Researcher: The target is the cell division protein FtsK from Pseudonocardiaceae, possibly just one domain of it.

Target sequence: MDDVEGSTLLADIASIFGADEDKLWSETVVSRLAELRPSVYGPWAEQESKAMAAQLAATLKPYGVRTGQVWGTDSATGKGANRRGITRDDITGAITDGD

Starting antibody Fv, numbered sequentially along each chain: VH: QVQLQQSDAELVKPGASVKISCKASGYTFDMGLIHWVKQKPEQGLEWIGYIISFINFPKYNEKFKGKATLTADKSSSTAYMQLNSLTSEDSAVYFCKMQFPGYWGQGTTLTVSS VL: DIVMTQSQKFMSTSLGNRVSVTCKASQNVGGLVAWFQQKPGQSPKTLIYSASYRHSGVPDRFTGSGSGTDFTLTINNVQSEDLAEYFCQQEYSLPYTFGGGTKLEIK

Co-folded model of the target and the binder:
Amino acid sequence: MDDVEGSTLLADIASIFGADEDKLWSETVVSRLAELRPSVYGPWAEQESKAMAAQLAATLKPYGVRTGQVWGTDSATGKGANRRGITRDDITGAITDGD
Amino acid sequence: QVQLQQSDAELVKPGASVKISCKASGYTFDMGLIHWVKQKPEQGLEWIGYIISFINFPKYNEKFKGKATLTADKSSSTAYMQLNSLTSEDSAVYFCKMQFPGYWGQGTTLTVSS
Amino acid sequence: DIVMTQSQKFMSTSLGNRVSVTCKASQNVGGLVAWFQQKPGQSPKTLIYSASYRHSGVPDRFTGSGSGTDFTLTINNVQSEDLAEYFCQQEYSLPYTFGGGTKLEIK
Repeated sequence: MDDVEGSTLLADIASIFGADEDKLWSETVVSRLAELRPSVYGPWAEQESKAMAAQLAATLKPYGVRTGQVWGTDSATGKGANRRGITRDDITGAITDGD
Repeated sequence: QVQLQQSDAELVKPGASVKISCKASGYTFDMGLIHWVKQKPEQGLEWIGYIISFINFPKYNEKFKGKATLTADKSSSTAYMQLNSLTSEDSAVYFCKMQFPGYWGQGTTLTVSS
Repeated sequence: DIVMTQSQKFMSTSLGNRVSVTCKASQNVGGLVAWFQQKPGQSPKTLIYSASYRHSGVPDRFTGSGSGTDFTLTINNVQSEDLAEYFCQQEYSLPYTFGGGTKLEIK
């Protein structure tokens, strides 16, 4: 229903990284995007974590951004995990390459 | 809370340059994108561009390439817009705005007078 | 560039009425529209983001609707402090263009 153009998508993702965050799990990215633009990204966040990661990966593929394993700590359980995610550098690299 | 404070109004002569600042304060400056907007009373609002503060990288509306130069200094949490070769057509109020949350600066009035 | 058209430049209403400000995009912009309020002598203030979501601190009487090309800002129970100019902006693709504005006057 609601599309997002690639330059806006990449800018949106860049905007939701915190200053001290160089990488994020895909589920964190999707959750923050859904807060930023609920009418566009809200449906993405209504899915299970694996589906969120798949959605993000498929959407970023045309822009040359690949998801990869990202180490993080689950705030709910305190346990470390590798999950699909992205780095800030991959996003900003895609933005600068398209210049 | 987050605030964007812009530099004071400027009165300048044609041909000069000015540099307008936009200082972010508060605990959420880490959003990273600052937009710039021009407002003339008869022509409404125009989007100038944004700056990705973390890598000091701008994106411009093509209309403003060569007129505006966007930069950022993340150590001082300040974004800048330089306007070159000023003419009366550049007289306007200029705003900075955060990408998210969508807070606006108070505006900087530029008057270019011959 | 995507053109955002606010066909009514001026609107008049009375206190307590309901008024609707419209904005039409020259192409599909999905739900990537924001609405801003600018009172005389002030900077713009974000009212609505993502077509229909209120920014923090915005009263419930402001509602946004629409998707695709046709968008509406509705002000219910108009108050005297709603005297302002209202702008839409598409955030779908660069450059992020604004509508021409609609000035709301209160009789």

Modeller: All structures and binding changes here come from a model's assessment of each variant's interface, not from measurement.

Researcher: What happens with heavy phenylalanine 100 to serine, light tyrosine 92 to arginine and light serine 93 to glutamine?

Modeller: Predicted binding is essentially unchanged, so the starting design remains the current lead. Heavy Ser100 only grazes target Leu36, where phenylalanine packs. Light Arg92 gives up target Val4 but hydrogen-bonds to the Asp3 backbone, while light Gln93 still rests on target Glu5. Gains and losses may cancel.

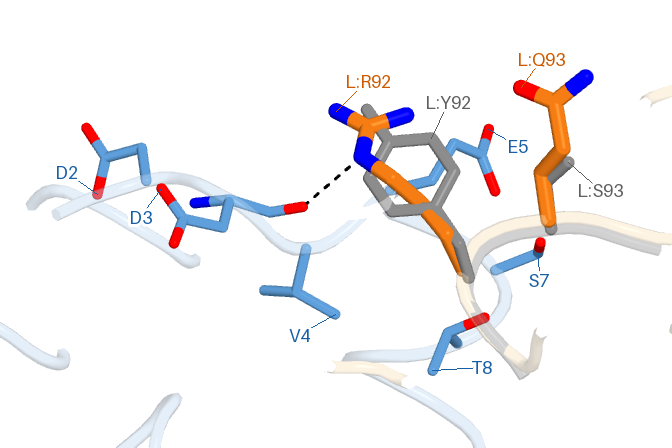
Light tyrosine 92 to arginine and serine 93 to glutamine near target Asp3, Val4 and Glu5, with old side chains gray, new ones orange and target residues blue. Each close-up shows one of several predicted models, with close polar atoms joined by dashes; the discussion ignores those that don't recur across predictions.

Researcher: And light serine 50 to tyrosine?

Modeller: The modelled interaction gets weaker, and serine stays. This CDR-L2 serine lies against target Arg37 and hydrogen-bonds to both the backbone and side chain of Ser39. Tyrosine packs on target Ser39 and Val40 without those bonds, suggesting that a small polar residue fits better.

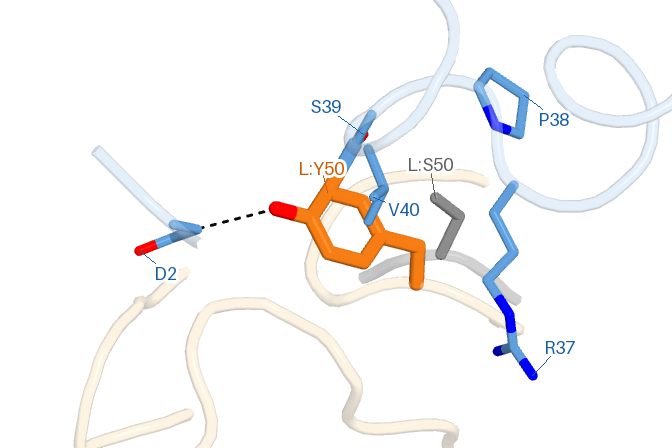
Light serine 50 to tyrosine, with target Arg37, Ser39 and Val40.

Researcher: What about heavy phenylalanine 57 to valine with heavy proline 58 to glycine?

Modeller: Predicted binding is improved, and this becomes the current lead. In CDR-H2, Phe57 covers target Ile95, Thr96 and Asp99, whereas valine sits on Thr92 and Thr96. Heavy Gly58 brushes target Ile95, where proline has no consistent contact. Heavy Ile52 and Phe54 also reach target Ala14 and Gly18, respectively. A slimmer, more flexible loop may settle better, though neither mutation can be credited alone.

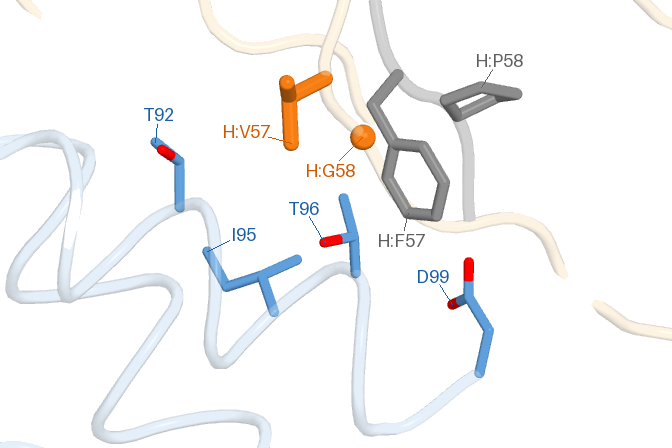
Heavy phenylalanine 57 to valine and proline 58 to glycine, with target Thr92, Ile95 and Thr96.

Researcher: How does light leucine 32 to asparagine fare?

Modeller: Predicted binding is stronger, so asparagine joins the current lead. Leucine in CDR-L1 packs against target Arg37 and Val40, which asparagine hardly reaches, while light Tyr96 gains packing on target Thr8. A polar residue may suit these charged surroundings, but the contacts do not clearly explain the gain.

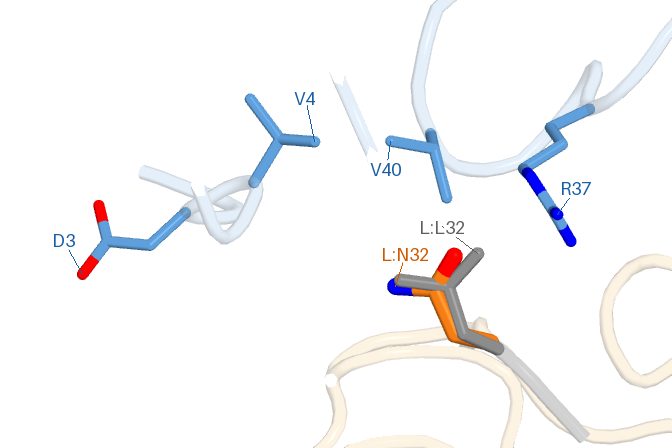
Light leucine 32 to asparagine, with target Asp3, Arg37 and Val40.

Researcher: Next is heavy leucine 33 to isoleucine with heavy tyrosine 50 to glycine.

Modeller: The predicted effect is strongly negative, and both are dropped. In the current lead, heavy Leu33 packs on target Ala11 and Ser15, and heavy Tyr50 also covers Ala11. The variant cannot be placed reliably. Removing the ring may leave a hollow against this helix, though isoleucine's different branching could also matter.

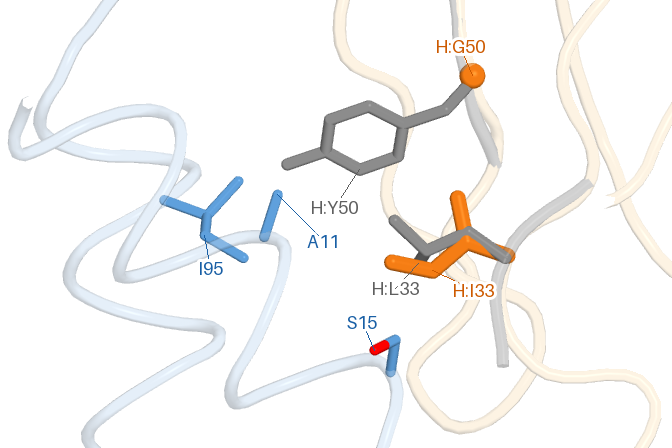
Heavy leucine 33 to isoleucine and tyrosine 50 to glycine, laid onto the earlier pose near target Ala11 and Ser15.

Researcher: What does light glutamate 91 to asparagine do?

Modeller: Predicted binding is reduced, so glutamate is kept. From CDR-L3 it forms a salt bridge with target Arg37. Asparagine hydrogen-bonds to that arginine, and light Asn32 joins in, but neutral partners apparently do not make up for the lost charge pair.

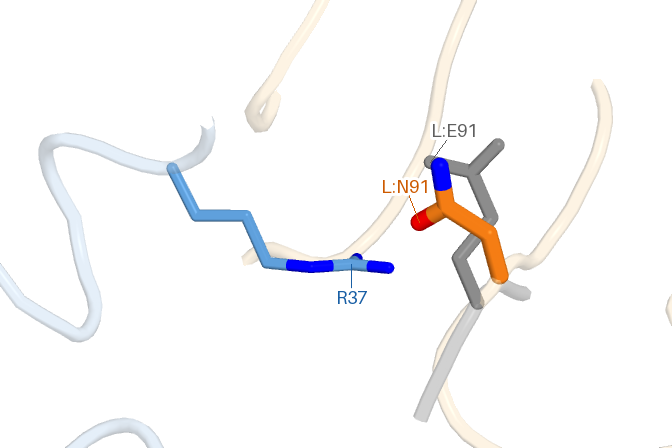
Light glutamate 91 to asparagine, with target Arg37.

Researcher: And light tyrosine 92 to phenylalanine?

Modeller: Predicted binding stays level, and the current lead stands. Both rings lie along target Asp3, Val4 and Glu5, and both residues use their backbone to bond to Thr8. Phenylalanine adds a main-chain bond with target Glu5. The tyrosine hydroxyl seems dispensable.

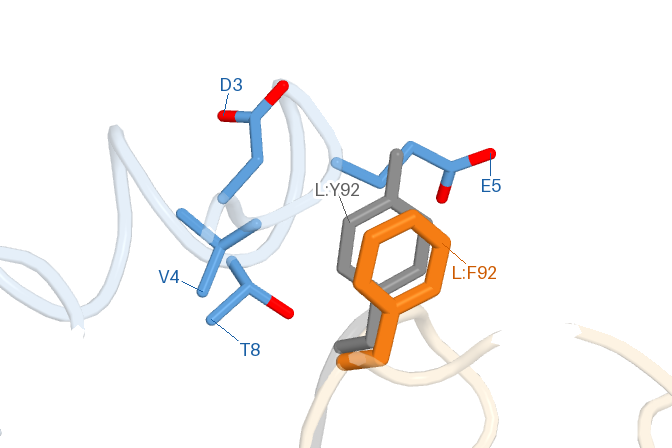
Light tyrosine 92 to phenylalanine, with target Asp3, Val4, Glu5 and Thr8.

Researcher: This step combines heavy methionine 31 to isoleucine, light tyrosine 92 to lysine and light leucine 94 to asparagine.

Modeller: It is inferior by the score and is set aside. Light Lys92 gains a salt bridge with target Asp3 but loses the ring's packing. Heavy Ile31 misses methionine's contact with target Ile16, and light Asn94 trades packing on target Ser7 for a backbone bond to Glu5. The lost packing may outweigh the new polar contacts.

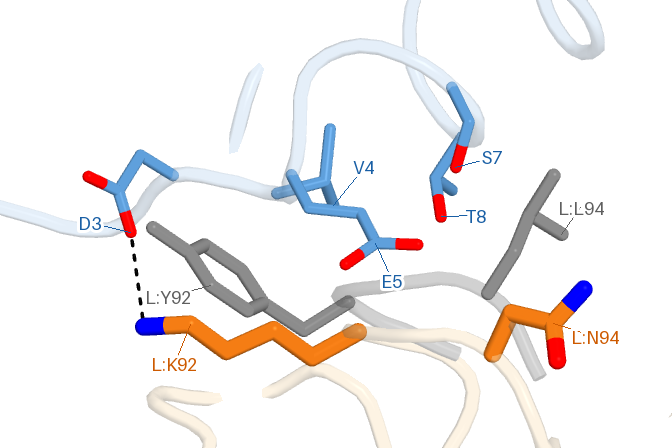
Light tyrosine 92 to lysine and leucine 94 to asparagine, with target Asp3, Glu5 and Ser7.

Researcher: What about heavy tyrosine 50 to glycine, light tyrosine 49 to histidine and light tyrosine 53 to lysine?

Modeller: Predicted binding is much weaker, and none is kept. Heavy Tyr50 normally covers target Ala11, and the light tyrosines rest on target Pro38. No dependable pose emerges for the variant. Heavy Gly50 has now appeared in two large losses, which makes it a suspect without isolating it.

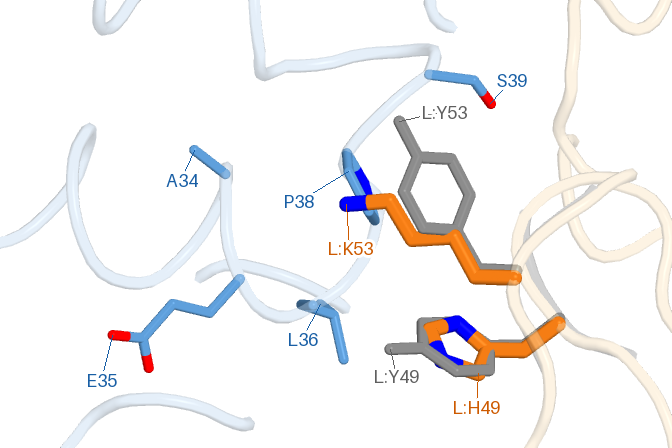
Light tyrosine 49 to histidine and tyrosine 53 to lysine, laid onto the earlier pose near target Leu36, Pro38 and Ser39.

Researcher: Then heavy phenylalanine 54 to tryptophan, heavy glutamine 99 to glutamate and light asparagine 32 to leucine?

Modeller: The modelled interaction gets far weaker, so the current lead holds. Heavy Trp54 loses phenylalanine's packing on target Gly18, Ala19 and Arg88. In CDR-H3, Gln99 hydrogen-bonds to target Asp12; glutamate puts a like charge there, probably repulsive despite a new salt bridge with target Arg37. Light Leu32 regains target Arg37 and Val40 but undoes an earlier improvement. Each could contribute.

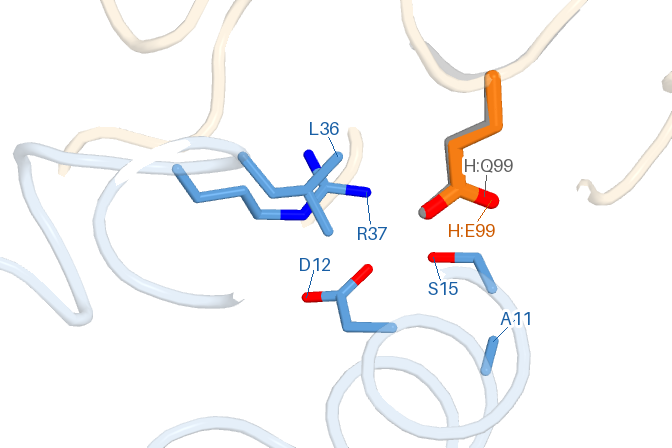
Heavy glutamine 99 to glutamate, with target Asp12, Ser15 and Arg37.

Researcher: How about heavy leucine 33 to aspartate alone?

Modeller: The predicted effect is negative, and leucine stays. The antibody adopts a different pose, with heavy Asp33 forming a salt bridge to target Lys23 instead of packing on Ala11 and Ser15. A charge is probably hard to bury against that helix face.

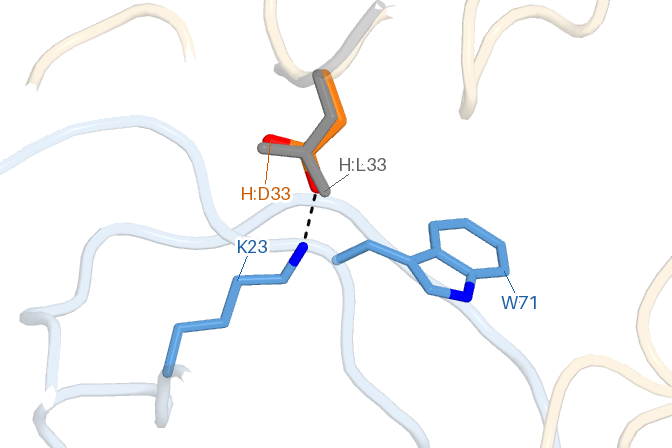
Heavy leucine 33 to aspartate, with the old binder laid onto the new pose near target Lys23 and Trp71.

Researcher: What follows from heavy aspartate 30 to serine, heavy phenylalanine 100 to proline and light tyrosine 53 to phenylalanine?

Modeller: The variant is superior by the score, and all three enter the current lead. Heavy Asp30 only skims target Phe17 to Ala19, whereas serine makes a main-chain hydrogen bond with Ala19. Heavy Pro100 keeps target Leu36 and exchanges Glu35 for Ser15. Light Phe53 still packs on target Pro38. Heavy Met31 and Leu33 gain packing, although heavy Gln99 loses its bond to target Asp12. A closer CDR-H1 fit is plausible, but the individual contributions are unresolved.

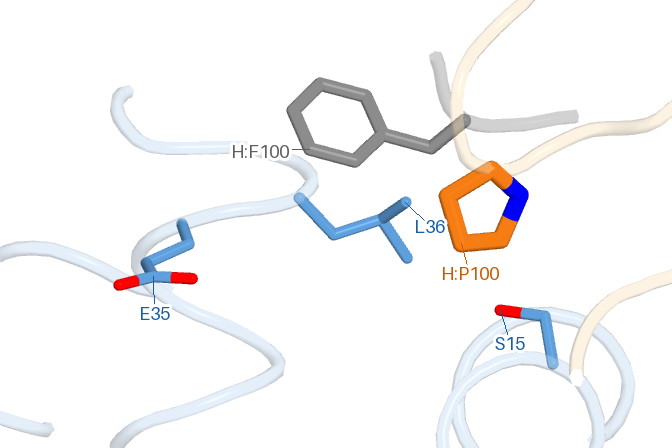
Heavy phenylalanine 100 to proline, with target Ser15, Glu35 and Leu36.

Researcher: Now take light glycine 31 to asparagine, light glutamate 91 to histidine and light leucine 94 to glutamine.

Modeller: Predicted binding is sharply reduced, and these are discarded. In the current lead, the light Gly31 backbone bonds to target Asp2, light Glu91 pairs with target Arg37, and light Leu94 packs on target Ser7. The variant's placement is too uncertain to read contacts. Losing the acid probably contributes, as with asparagine at light 91.

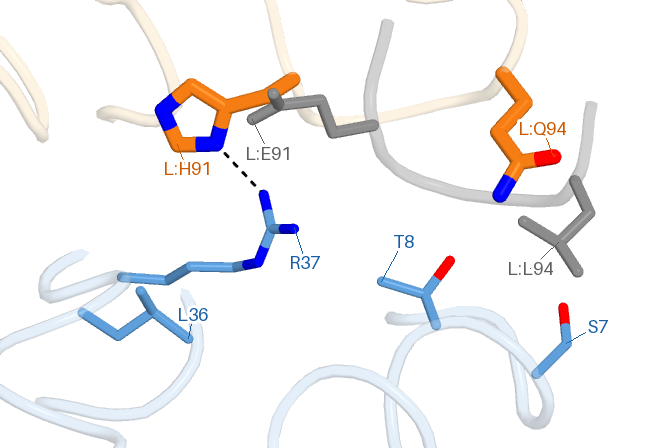
Light glutamate 91 to histidine and leucine 94 to glutamine, with target Ser7, Thr8 and Arg37.

Researcher: And light tyrosine 92 to valine?

Modeller: Predicted binding is about the same, so tyrosine remains. Valine packs only on target Val4 but preserves the backbone bonds to Glu5 and Thr8, suggesting that a ring is optional. Light Glu91 loses its salt bridge to target Arg37, perhaps offset by new hydrogen bonds to that arginine from its own backbone and light Asn32.

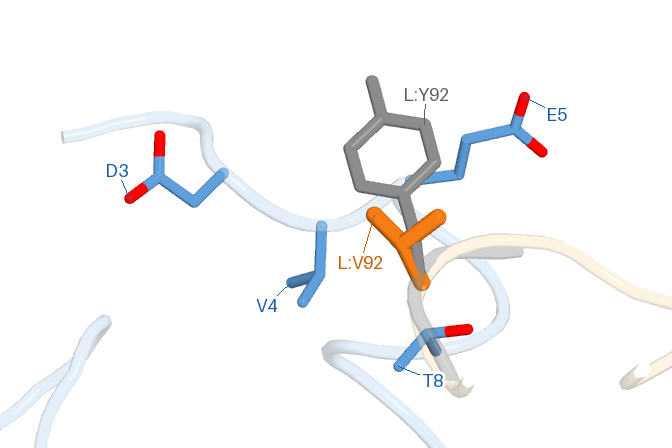
Light tyrosine 92 to valine, with target Val4, Glu5 and Thr8.

Researcher: What about light tyrosine 92 to aspartate with light serine 93 to glycine?

Modeller: Predicted binding is far weaker, and neither is adopted. Light Asp92 retains only the backbone bond to target Thr8, and light Gly93 largely loses serine's contact with target Glu5. CDR-H1 also loses main-chain bonds to target Ser15 and Ala19. Target Asp3 and Glu5 may repel the aspartate, while glycine may loosen the loop.

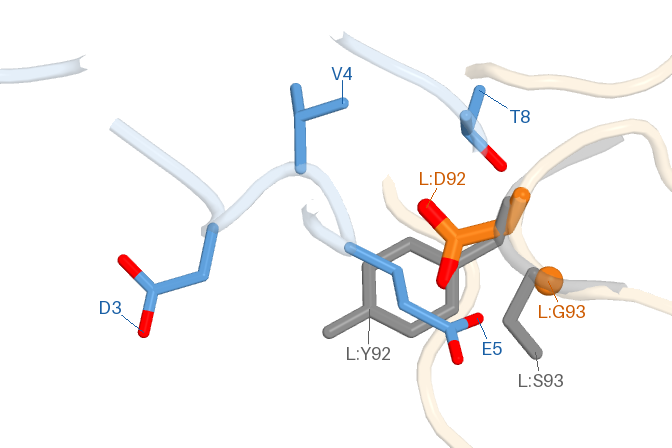
Light tyrosine 92 to aspartate and serine 93 to glycine, with target Asp3, Glu5 and Thr8.

Researcher: How do heavy isoleucine 52 to threonine and light tyrosine 96 to lysine fare together?

Modeller: They are markedly inferior by the score and are not kept. Heavy Ile52 packs on target Ala14, while light Tyr96 both packs against and hydrogen-bonds to target Thr8. The variant yields no trustworthy pose. Either more polar replacement could disturb the fit along this helix.

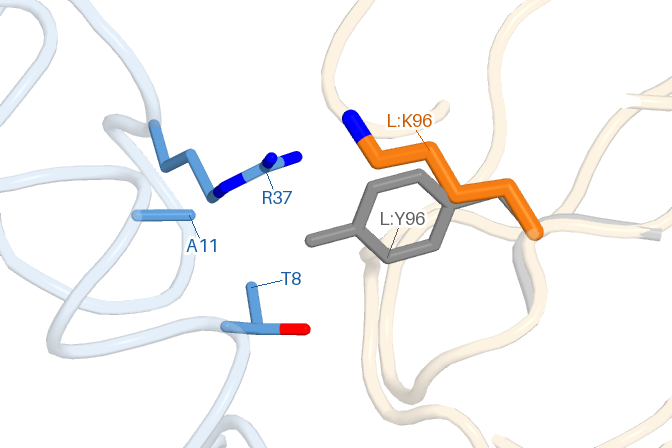
Light tyrosine 96 to lysine, laid onto the earlier pose near target Thr8, Ala11 and Arg37.

Researcher: And light tyrosine 49 to histidine by itself?

Modeller: The predicted effect is neutral, leaving the current lead in place. Histidine at this framework position still packs on target Pro38, although neighbouring light Ser50 loses its bonds to target Ser39. This suggests that histidine alone did not cause the earlier large loss, though the background now differs.

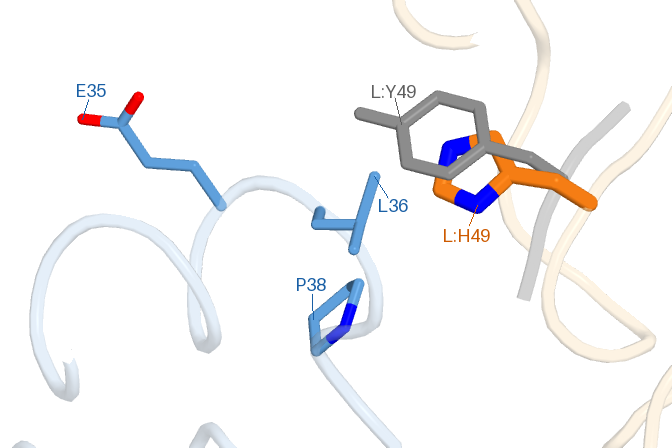
Light tyrosine 49 to histidine, with target Glu35, Leu36 and Pro38.

Researcher: Which design comes out best overall?

Modeller: The one carrying heavy Ser30, Val57, Gly58 and Pro100 with light Asn32 and Phe53. Its predicted binding is far stronger than the starting design's, and its interface is modelled with confidence.

Final sequence: VH: QVQLQQSDAELVKPGASVKISCKASGYTFSMGLIHWVKQKPEQGLEWIGYIISFINVGKYNEKFKGKATLTADKSSSTAYMQLNSLTSEDSAVYFCKMQPPGYWGQGTTLTVSS VL: DIVMTQSQKFMSTSLGNRVSVTCKASQNVGGNVAWFQQKPGQSPKTLIYSASFRHSGVPDRFTGSGSGTDFTLTINNVQSEDLAEYFCQQEYSLPYTFGGGTKLEIK

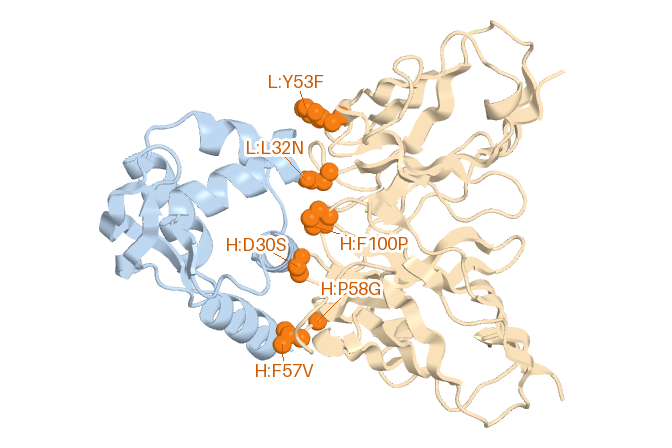
The whole final complex, with the target pale blue, the binder pale orange and side chains that differ from the start as orange spheres.

Researcher: What does this target want from a binder?

Modeller: The predictions favor nonpolar or aromatic cover along target Thr8 to Ala19, supplied by heavy Met31, Leu33, Tyr50, Ile52 and Phe54 and light Tyr96, with CDR-H1 close enough for main-chain bonds. Compact heavy Val57 and Gly58 suit the target helix around Thr92 and Ile95, while heavy Lys59 pairs with target Asp99. Heavy Pro100 fits against target Ser15 and Leu36. Much of this evidence comes from combined mutations.

On the light chain, they favor an acid at 91 facing target Arg37, a small polar residue at 50 beside target Ser39, and asparagine over leucine at 32, where it finally bonds to the target Asp3 backbone. Rings at light 49 and 53 cover target Pro38. Light 92 tolerates several side chains while its backbone holds target Thr8.

The predictions argue against aspartate at heavy 33, tyrosine at light 50 and removing the acid at light 91. Less certainly, they disfavor glycine at heavy 50 and acids at heavy 99 or light 92, which face the target's own negative charges.